A stretch of helix that mixes leucines and alanines with arginines poses an awkward chemical problem. The hydrocarbon side chains favor a cover that keeps water out, while the charged ones need either water or a polar partner, and a binder must accommodate both within a few turns. The site considered here was such a stretch, on a DUF6969 domain-containing protein from Alphaproteobacteria, and the binder was a 91-residue helical miniprotein. Every structure and effect on binding described here was a computer model's prediction, presumably a sensible guess but never a measurement.

Target sequence: MTATDAREIEYAASAAADIVDVVQSLAESNSNIVLAVLCGKPFVEYEHYPSGDILDPTTGGQVYFHAHPATREGYNDFGHFHLFLRPSMSSDTADQDISASSDAICHLVGISVDQRGFPVGLFTTNRWVTDESWYPAAETIDMLGHFSVSTPDPSEAVSRWISSMPILFRADIEALIHQRDRAVALWKLRHPNEDVFEDRRLEVTSWKRIDLEDRLAEIRSALGLD

Starting binder sequence: MTKEQREKARELAQLLIQLIEDNEDEEDILKSPEGKDFVNSALEAFKKELGEDSEARKTLKRLYEKGKNSKEGQEELYEWLEKKKKYFENQ

The predicted pose of the binder on its target:
Amino acid sequence: MTATDAREIEYAASAAADIVDVVQSLAESNSNIVLAVLCGKPFVEYEHYPSGDILDPTTGGQVYFHAHPATREGYNDFGHFHLFLRPSMSSDTADQDISASSDAICHLVGISVDQRGFPVGLFTTNRWVTDESWYPAAETIDMLGHFSVSTPDPSEAVSRWISSMPILFRADIEALIHQRDRAVALWKLRHPNEDVFEDRRLEVTSWKRIDLEDRLAEIRSALGLD
Amino acid sequence: MTKEQREKARELAQLLIQLIEDNEDEEDILKSPEGKDFVNSALEAFKKELGEDSEARKTLKRLYEKGKNSKEGQEELYEWLEKKKKYFENQ
């Protein structure tokens, strides 16, 4: 195991501990991550939760939860979080040669959850889905590394959980972002007379099923704790 | 072959190169649904450009089967794709 691999497994283990602590703490109060992000508000299809999104002005991290309680076409979930970075707000991206207007927002990943708030999938989407600014995979992955939200509203638990998830599944998310770009490139070759980014037939550009217990078992094994 | 056909073949070769580079630790990437989709797209592009019996199409089929079954085959496919990309760039 290389020094880089050891540091990455240590980051993943720390993120795993945070996620387990959040899930256990919420369960002790008869809650879960979905109930926490709703924060007592009525559940309405297509609404953003929280209203106004979670926005961390220090990192430029932005998050909302979006749910489809009646149908689950295309995403196979109860609802999902969308994670973004606003590069103009992040001091850490100033030296990355990332071109940004003050309004630019980069979609990093979607995290699908079931009704109990357990993560079930990771995905990326075409530009039209969230109307984001489109960055190549390498720049998107750099911004993923700067993502966090530490705001206590609507819930410190949500902020800890959502900041830890991309650390825990970092390698999977990087692969999905590369797959996103390959999917778009192939689609463009197949439909050369259309704007690929506005083609509503291409919605989810990459997707992977995940399981938190399986990932925790992988980490325990990598640390020799099984 | 037309300029458009040559460009599409070059871009598909580049996409296959990128798929392999992005997944160099993954032995089964060429067996994946994505890998199959990219190879099939390239085979169709070579069919239209060079006909069904073209040497490029036959070679891609052979190297794809090798690449599915070994890392060494995957490296051979990668090197061949680099040569084909350069060939299409110079036509």
């Amino acid at each position: 195991m290389t020094a880089t691999d050891a540091r990455e497994i240590e980051y993943a283990a720390s993120a795993a501990a945070d996620i387990v602590d959040v899930v256990q703490s919420l369960a002790e109060s008869n809650s879960n991550i979905v109930l926490a992000v709703l924060c007592g508000k009525p559940f309405v299809e297509y609404e953003h939760y929280p209203s106004g999104d979670i926005l961390d002005p220090t990192t430029g991290g932005q998050v909302y939860f979006h749910a489809h309680p009646a149908t689950r076409e295309g995403y196979n979930d109860f609802g999902h979080f969308h994670l973004f970075l606003r590069p103009s707000m992040s001091s850490d991206t100033a030296d990355q040669d990332i071109s940004a207007s003050s309004d630019a927002i980069c979609h990093l990943v979607g995290i699908s959850v079931d009704q109990r708030g357990f993560p079930v999938g990771l995905f990326t989407t075409n530009r039209w889905v969230t109307d984001e600014s489109w960055y190549p995979a390498a720049e998107t992955i750099d911004m993923l590394g700067h993502f966090s939200v530490s705001t206590p509203d609507p819930s410190e638990a949500v902020s800890r959980w959502i900041s830890s998830m991309p650390i825990l599944f970092r390698a999977d998310i990087e692969a999905l972002i590369h797959q996103r770009d390959r999917a778009v490139a192939l689609w463009k070759l197949r439909h050369p007379n259309e704007d690929v980014f506005e083609d509503r037939r291409l919605e989810v550009t990459s997707w992977k099923r995940i399981d938190l217990e399986d990932r925790l078992a992988e980490i325990r094994s990598a640390l020799g704790l099984d | 072959m037309t300029k458009e056909q040559r460009e599409k073949a070059r871009e598909l070769a580049q996409l296959l190169i990128q798929l392999i580079e992005d997944n160099e630790d993954e032995e089964d990437i060429l067996k994946s649904p994505e890998g199959k989709d990219f190879v099939n797209s390239a085979l169709e592009a070579f069919k239209k450009e060079l006909g069904e019996d073209s040497e490029a199409r036959k070679t891609l089929k052979r190297l794809y089967e090798k690449g599915k079954n070994s890392k060494e085959g995957q490296e051979e496919l990668y090197e061949w794709l680099e040569k084909k990309k350069k060939y299409f760039e110079n036509q």

The target presented H178, Q179, R182, A183, A185, L186, L189 and R190 on a helix, with P192 in the loop beyond. Residues numbered 178 and above always belong to the target here, and lower numbers to the binder.

From the binder's first helix, E11 and L12 lay against L189, L15 covered A185 and L186, and Q18 and L19 flanked R182. D22 touched H178 and formed a salt bridge, a pairing of opposite charges, with R182. From the second helix, E34 touched Q179 and also paired with R182, F38 rested on R182 and L186, and D37 and S41 engaged R190. Each trial modified the best design so far, called the baseline, and was judged against it.

The first trial combined Q18E with I29F. Q18 had leaned on the target's R182, while I29 sat in a loop with no stable target contact. Predicted binding was far weaker, and the model could not place the binder with confidence. A glutamate beside an arginine looks attractive, but D22 and E34 already served R182, so another acid may have brought mostly repulsion. The bulkier loop residue could also have been responsible.

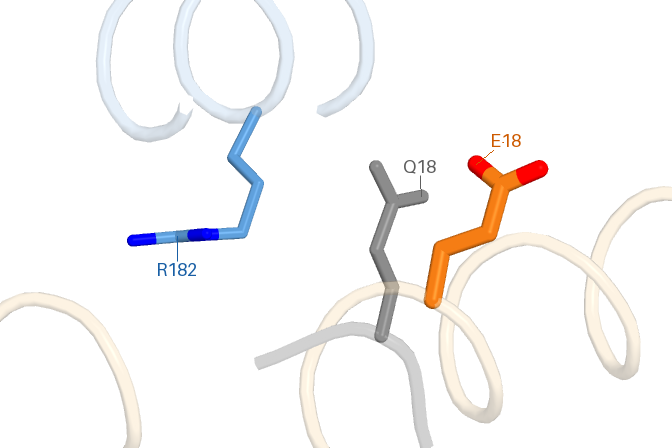
Q18E beside the target's R182, with the old side chain in gray, the new one in orange and target residues in blue. Only one of the repeated predictions is pictured each time, with dashes for its possible hydrogen bonds; the text follows the consensus of the predictions, so the two can differ.

The next trial introduced glycines through A9G and S41G. A9, in the first helix, had no regular contact with the target, whereas S41 hydrogen-bonded to R190. The modelled interface deteriorated badly, leaving no reliable binding arrangement. Glycine makes a helix more costly to form, and both interface helices had received one with nothing added in compensation. Which mattered more could not be determined.

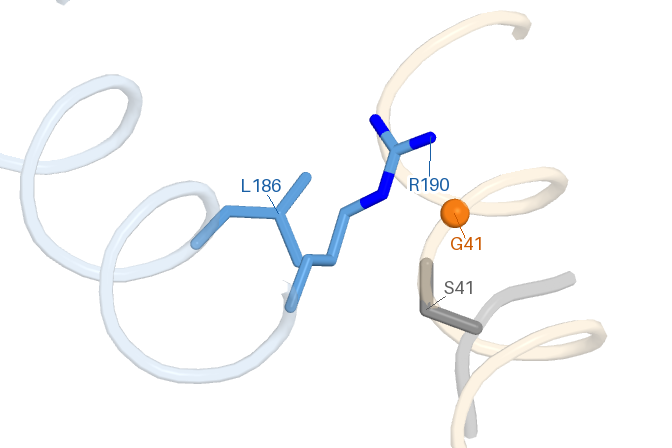
S41G with the target's L186 and R190.

N23Q, D37H and F38A followed together. N23 had only grazed R182, D37 had paired with R190, and F38 had covered R182 and L186. The result was a large predicted loss, with no dependable placement of the binder. Alanine cannot fill the space of a phenyl ring, so uncovering L186 was a plausible cause, although the trial also removed a negative charge beside R190.

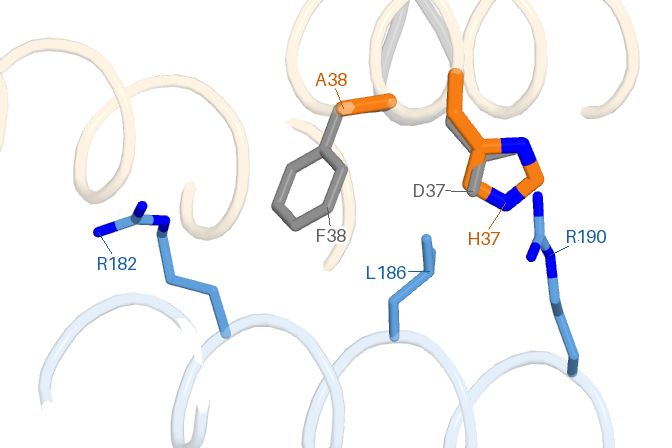
D37H and F38A with the target's R182, L186 and R190, the variant overlaid on the earlier design's pose.

Another trial made E26D in a loop, with K48M and E49Y in the second helix. None of the old residues had touched the target consistently. Predicted binding was stronger, and this design became the baseline. M48 now lay against R190 and P192, and Y49 hydrogen-bonded to the backbone of L189, while D26 stayed out of contact. Elsewhere K8 reached L189 and S41 met L186, but Q18 left R182 and D37 lost its salt bridge to R190.

The likely benefit was an interface extended to the end of the target helix. Methionine can mold itself around a proline ring and an arginine's hydrocarbon stem, and backbone carbonyls near a helix end are often free to accept a hydrogen bond. No replacement was tested alone, so the credit remained shared.

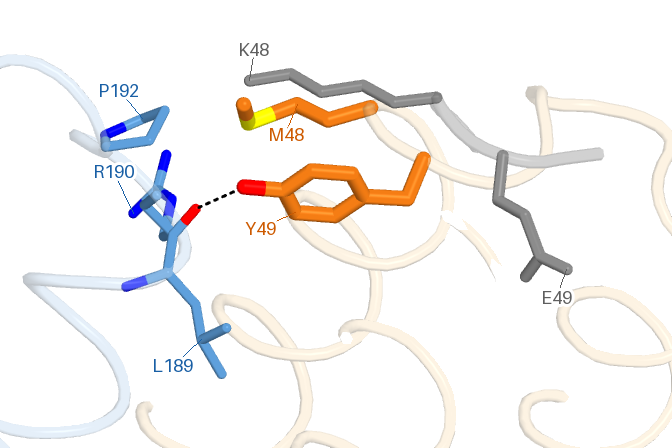
K48M and E49Y with the target's L189, R190 and P192, the old binder overlaid on the variant's pose.

The first helix then received K8L, L19H and D22I. In the baseline, K8 touched L189, L19 lay along R182, and D22 paired with that arginine's charge. The modelled interface deteriorated severely, and the binder's position became uncertain. Isoleucine cannot form a salt bridge and histidine is more polar than leucine, so R182 may have lost both a charge partner and a nonpolar cover.

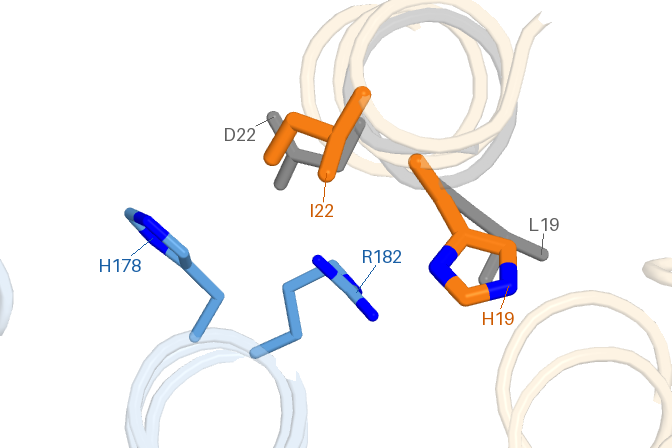
D22I and L19H with the target's H178 and R182, the variant overlaid on the earlier design's pose.

D22E and Y49W were more conservative, lengthening the acid that paired with R182 and enlarging the aromatic residue bonded to the L189 backbone. This trial gave a predicted loss. E22 kept the salt bridge and also touched H178, but W49 made no lasting contact. Tryptophan donates its hydrogen bond from a different position than tyrosine does and may have fitted less readily, though a cost from the longer acid could not be excluded.

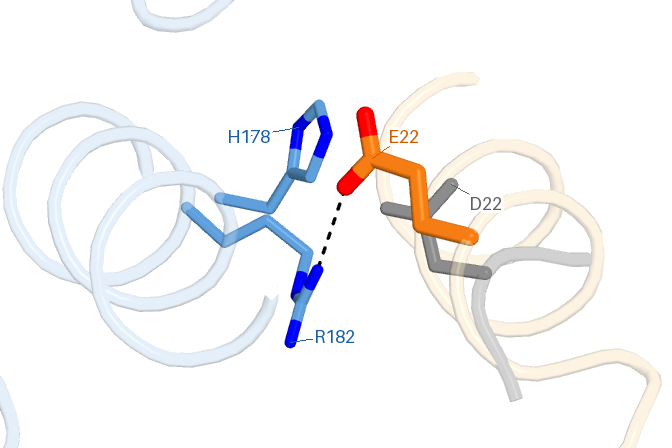
D22E with the target's H178 and R182.

Y49W appeared again, now with L19Y, replacing the tyrosine at the L189 backbone and the leucine along R182. Predicted binding fell far below the baseline. This time W49 made the backbone hydrogen bond and touched P192, so tryptophan was able to reach the site. Y19 still met R182, but E34 lost its salt bridge there, suggesting that the larger ring had disturbed the arginine's surroundings.

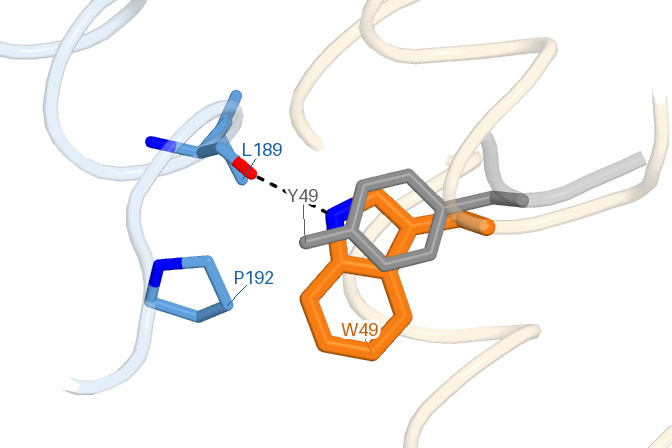
Y49W with the target's L189 and P192.

The following trial paired S41G with A42V in the second helix. S41 had been resting against L186 and R190, and A42 had scarcely reached L186. The modelled interface improved, and both replacements joined the baseline. V42 packed against L186, while G41 only brushed L186 and R190. Valine probably supplied a fuller nonpolar contact, and glycine may have made room for it. S41G had earlier been part of a large predicted loss, with a different companion and baseline, which showed how little a combined trial says about any single replacement.

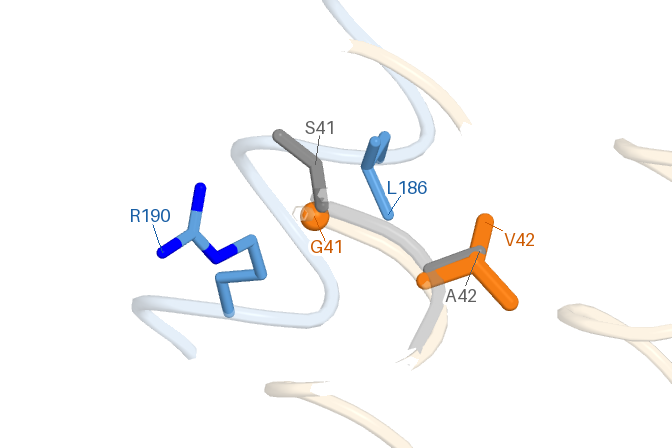
S41G and A42V with the target's L186 and R190.

G35A and Q74L changed residues in the second and fourth helices, neither in sustained contact with the target. Predicted binding was essentially unchanged, and the baseline was kept. The new residues also stayed clear of the target. E34 lost its packing and hydrogen bond with Q179 and its salt bridge to R182, so those contacts appeared dispensable in this setting, or were offset by something unseen.

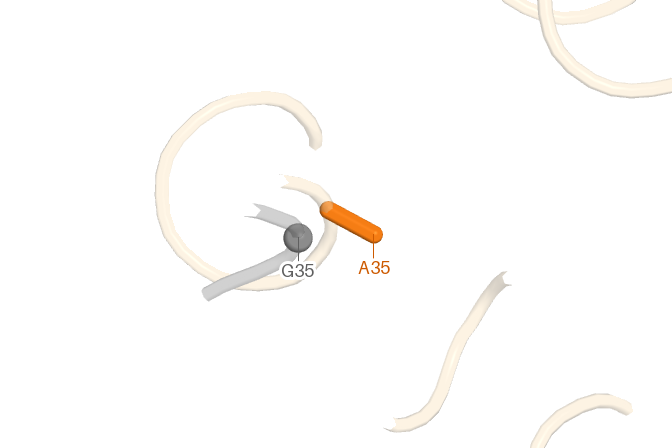
G35A, with no target residue near enough to be drawn.

Next came E11Q, A13V and S32T. E11 had lain against L189, while A13 in the same helix and S32 in a loop had no persistent target contacts. A large predicted loss followed. Q11 still touched L189 and L15 now reached it too, while V13 and T32 remained off the interface. However, K8 left L189, D22 lost its salt bridge to R182, and E34 lost its hydrogen bond to Q179. Changes so widely spread suggested that the binder had shifted on the target.

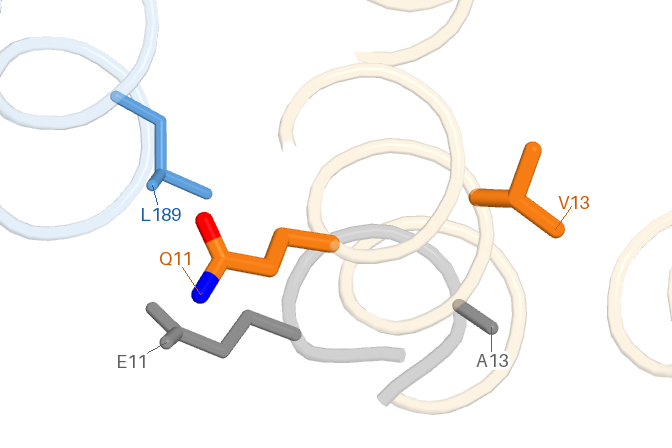
E11Q and A13V with the target's L189.

D22Y, F38E and G41Q then replaced an acid paired with R182, the ring covering R182 and L186, and the glycine skimming L186 and R190. Predicted binding was much weaker, and no trustworthy complex emerged. Placing a charge against L186 while removing one from R182 probably mismatched both target residues, and glutamine may have added crowding.

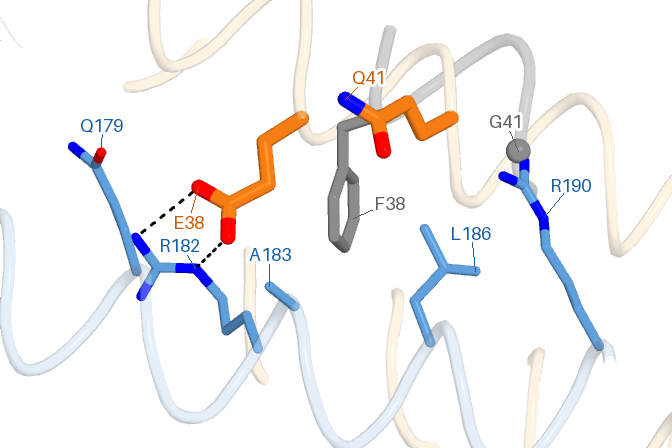
F38E and G41Q with the target's Q179, R182, A183, L186 and R190.

E11Q and A13V were also tried without S32T, again changing the glutamate on L189 and the alanine away from the interface. The modelled interface deteriorated sharply, with the same contacts gained and lost as before. S32T was therefore unnecessary for the loss. Either the charge of E11 mattered, or valine, whose branched side chain suits helices less well than alanine, disturbed the first helix.

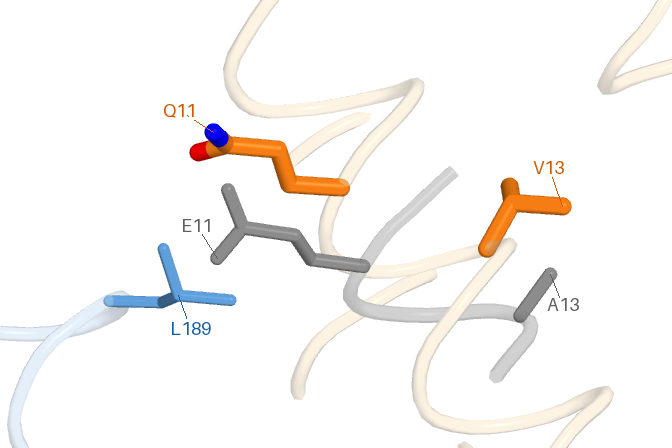
E11Q and A13V, without S32T, beside the target's L189.

In another trial, E11R reversed the charge next to L189, and L15I reshaped the leucine spanning A185 and L186. The predicted loss was large. R11 still touched L189, but I15 met only A185. Isoleucine branches closer to the backbone and apparently lacked the reach for L186. An added positive charge may also have been unwelcome near the target's arginines.

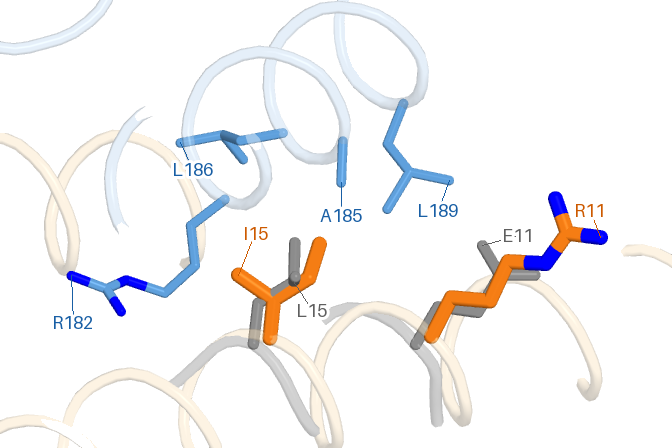
L15I and E11R with the target's R182, A185, L186 and L189.

L19V and G41E shortened the leucine along R182 and put an acid where glycine had lightly touched L186 and R190. Predicted binding became far weaker. V19 retained contact with R182, which L15 now also touched, and E41 packed on L186 and formed a salt bridge with R190. E34 lost its hydrogen bond to Q179. The contacts did not readily explain so large a loss, although valine may have covered R182 less well, or glutamate may have been costly to bury beside L186.

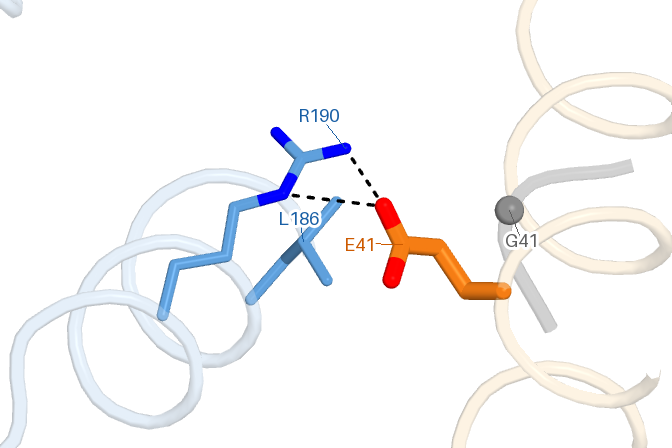
G41E with the target's L186 and R190, the old binder overlaid on the variant's pose.

L15K and E44Q replaced the leucine on A185 and L186 and a glutamate at the fringe of R190. The modelled interface deteriorated greatly, and the binder had no convincing position. Forcing a charged lysine onto a nonpolar patch seemed the likelier cause, though E44Q was not tested separately.

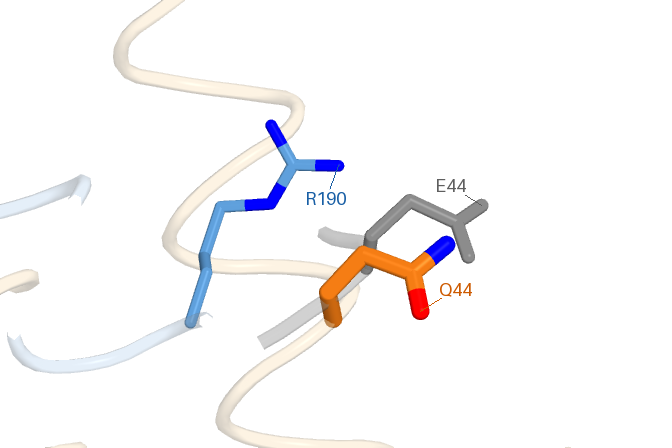
E44Q with the target's R190, the variant overlaid on the earlier design's pose.

The best design overall carried E26D, S41G, A42V, K48M and E49Y. Its predicted binding was far stronger than that of the starting design, and its interface was modelled with confidence.

Final binder sequence: MTKEQREKARELAQLLIQLIEDNEDDEDILKSPEGKDFVNGVLEAFKMYLGEDSEARKTLKRLYEKGKNSKEGQEELYEWLEKKKKYFENQ

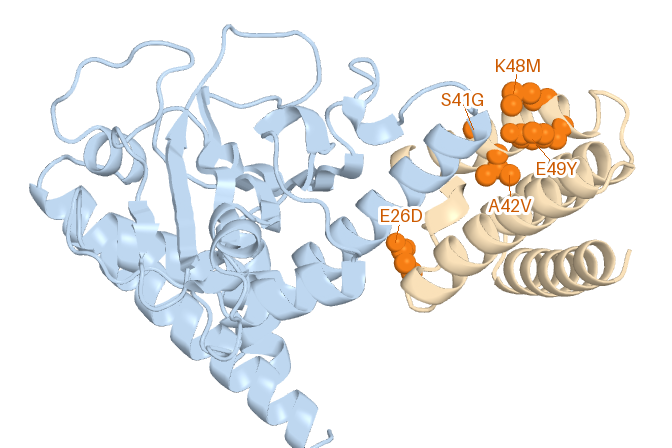
The whole final complex, with the target in pale blue, the binder in pale orange and side chains that differ from the start as orange spheres.

The predictions favored a nonpolar center over the target's A185 and L186, supplied by L15, F38 and V42, with a small residue at binder position 41. L189 was covered by L12 and the side chains of K8 and E11. R182 was best served by L19 and F38 alongside it and the acid D22 at its charge, with E34 apparently less essential. At the end of the target helix, the favored design placed flexible, nonpolar M48 against R190 and P192, and Y49 as a hydrogen-bond partner for the L189 backbone.

Designs fared worse when they put charge at binder positions 15 or 38, shrank F38, reshaped L15, replaced L19 or D22, removed the acid at 11, or exchanged Y49 for tryptophan. Each of those changes came with others, so these cautions remained inferences. Overall, the predictions favored close packing on the target's leucines and around the end of its helix over additional salt bridges to R190.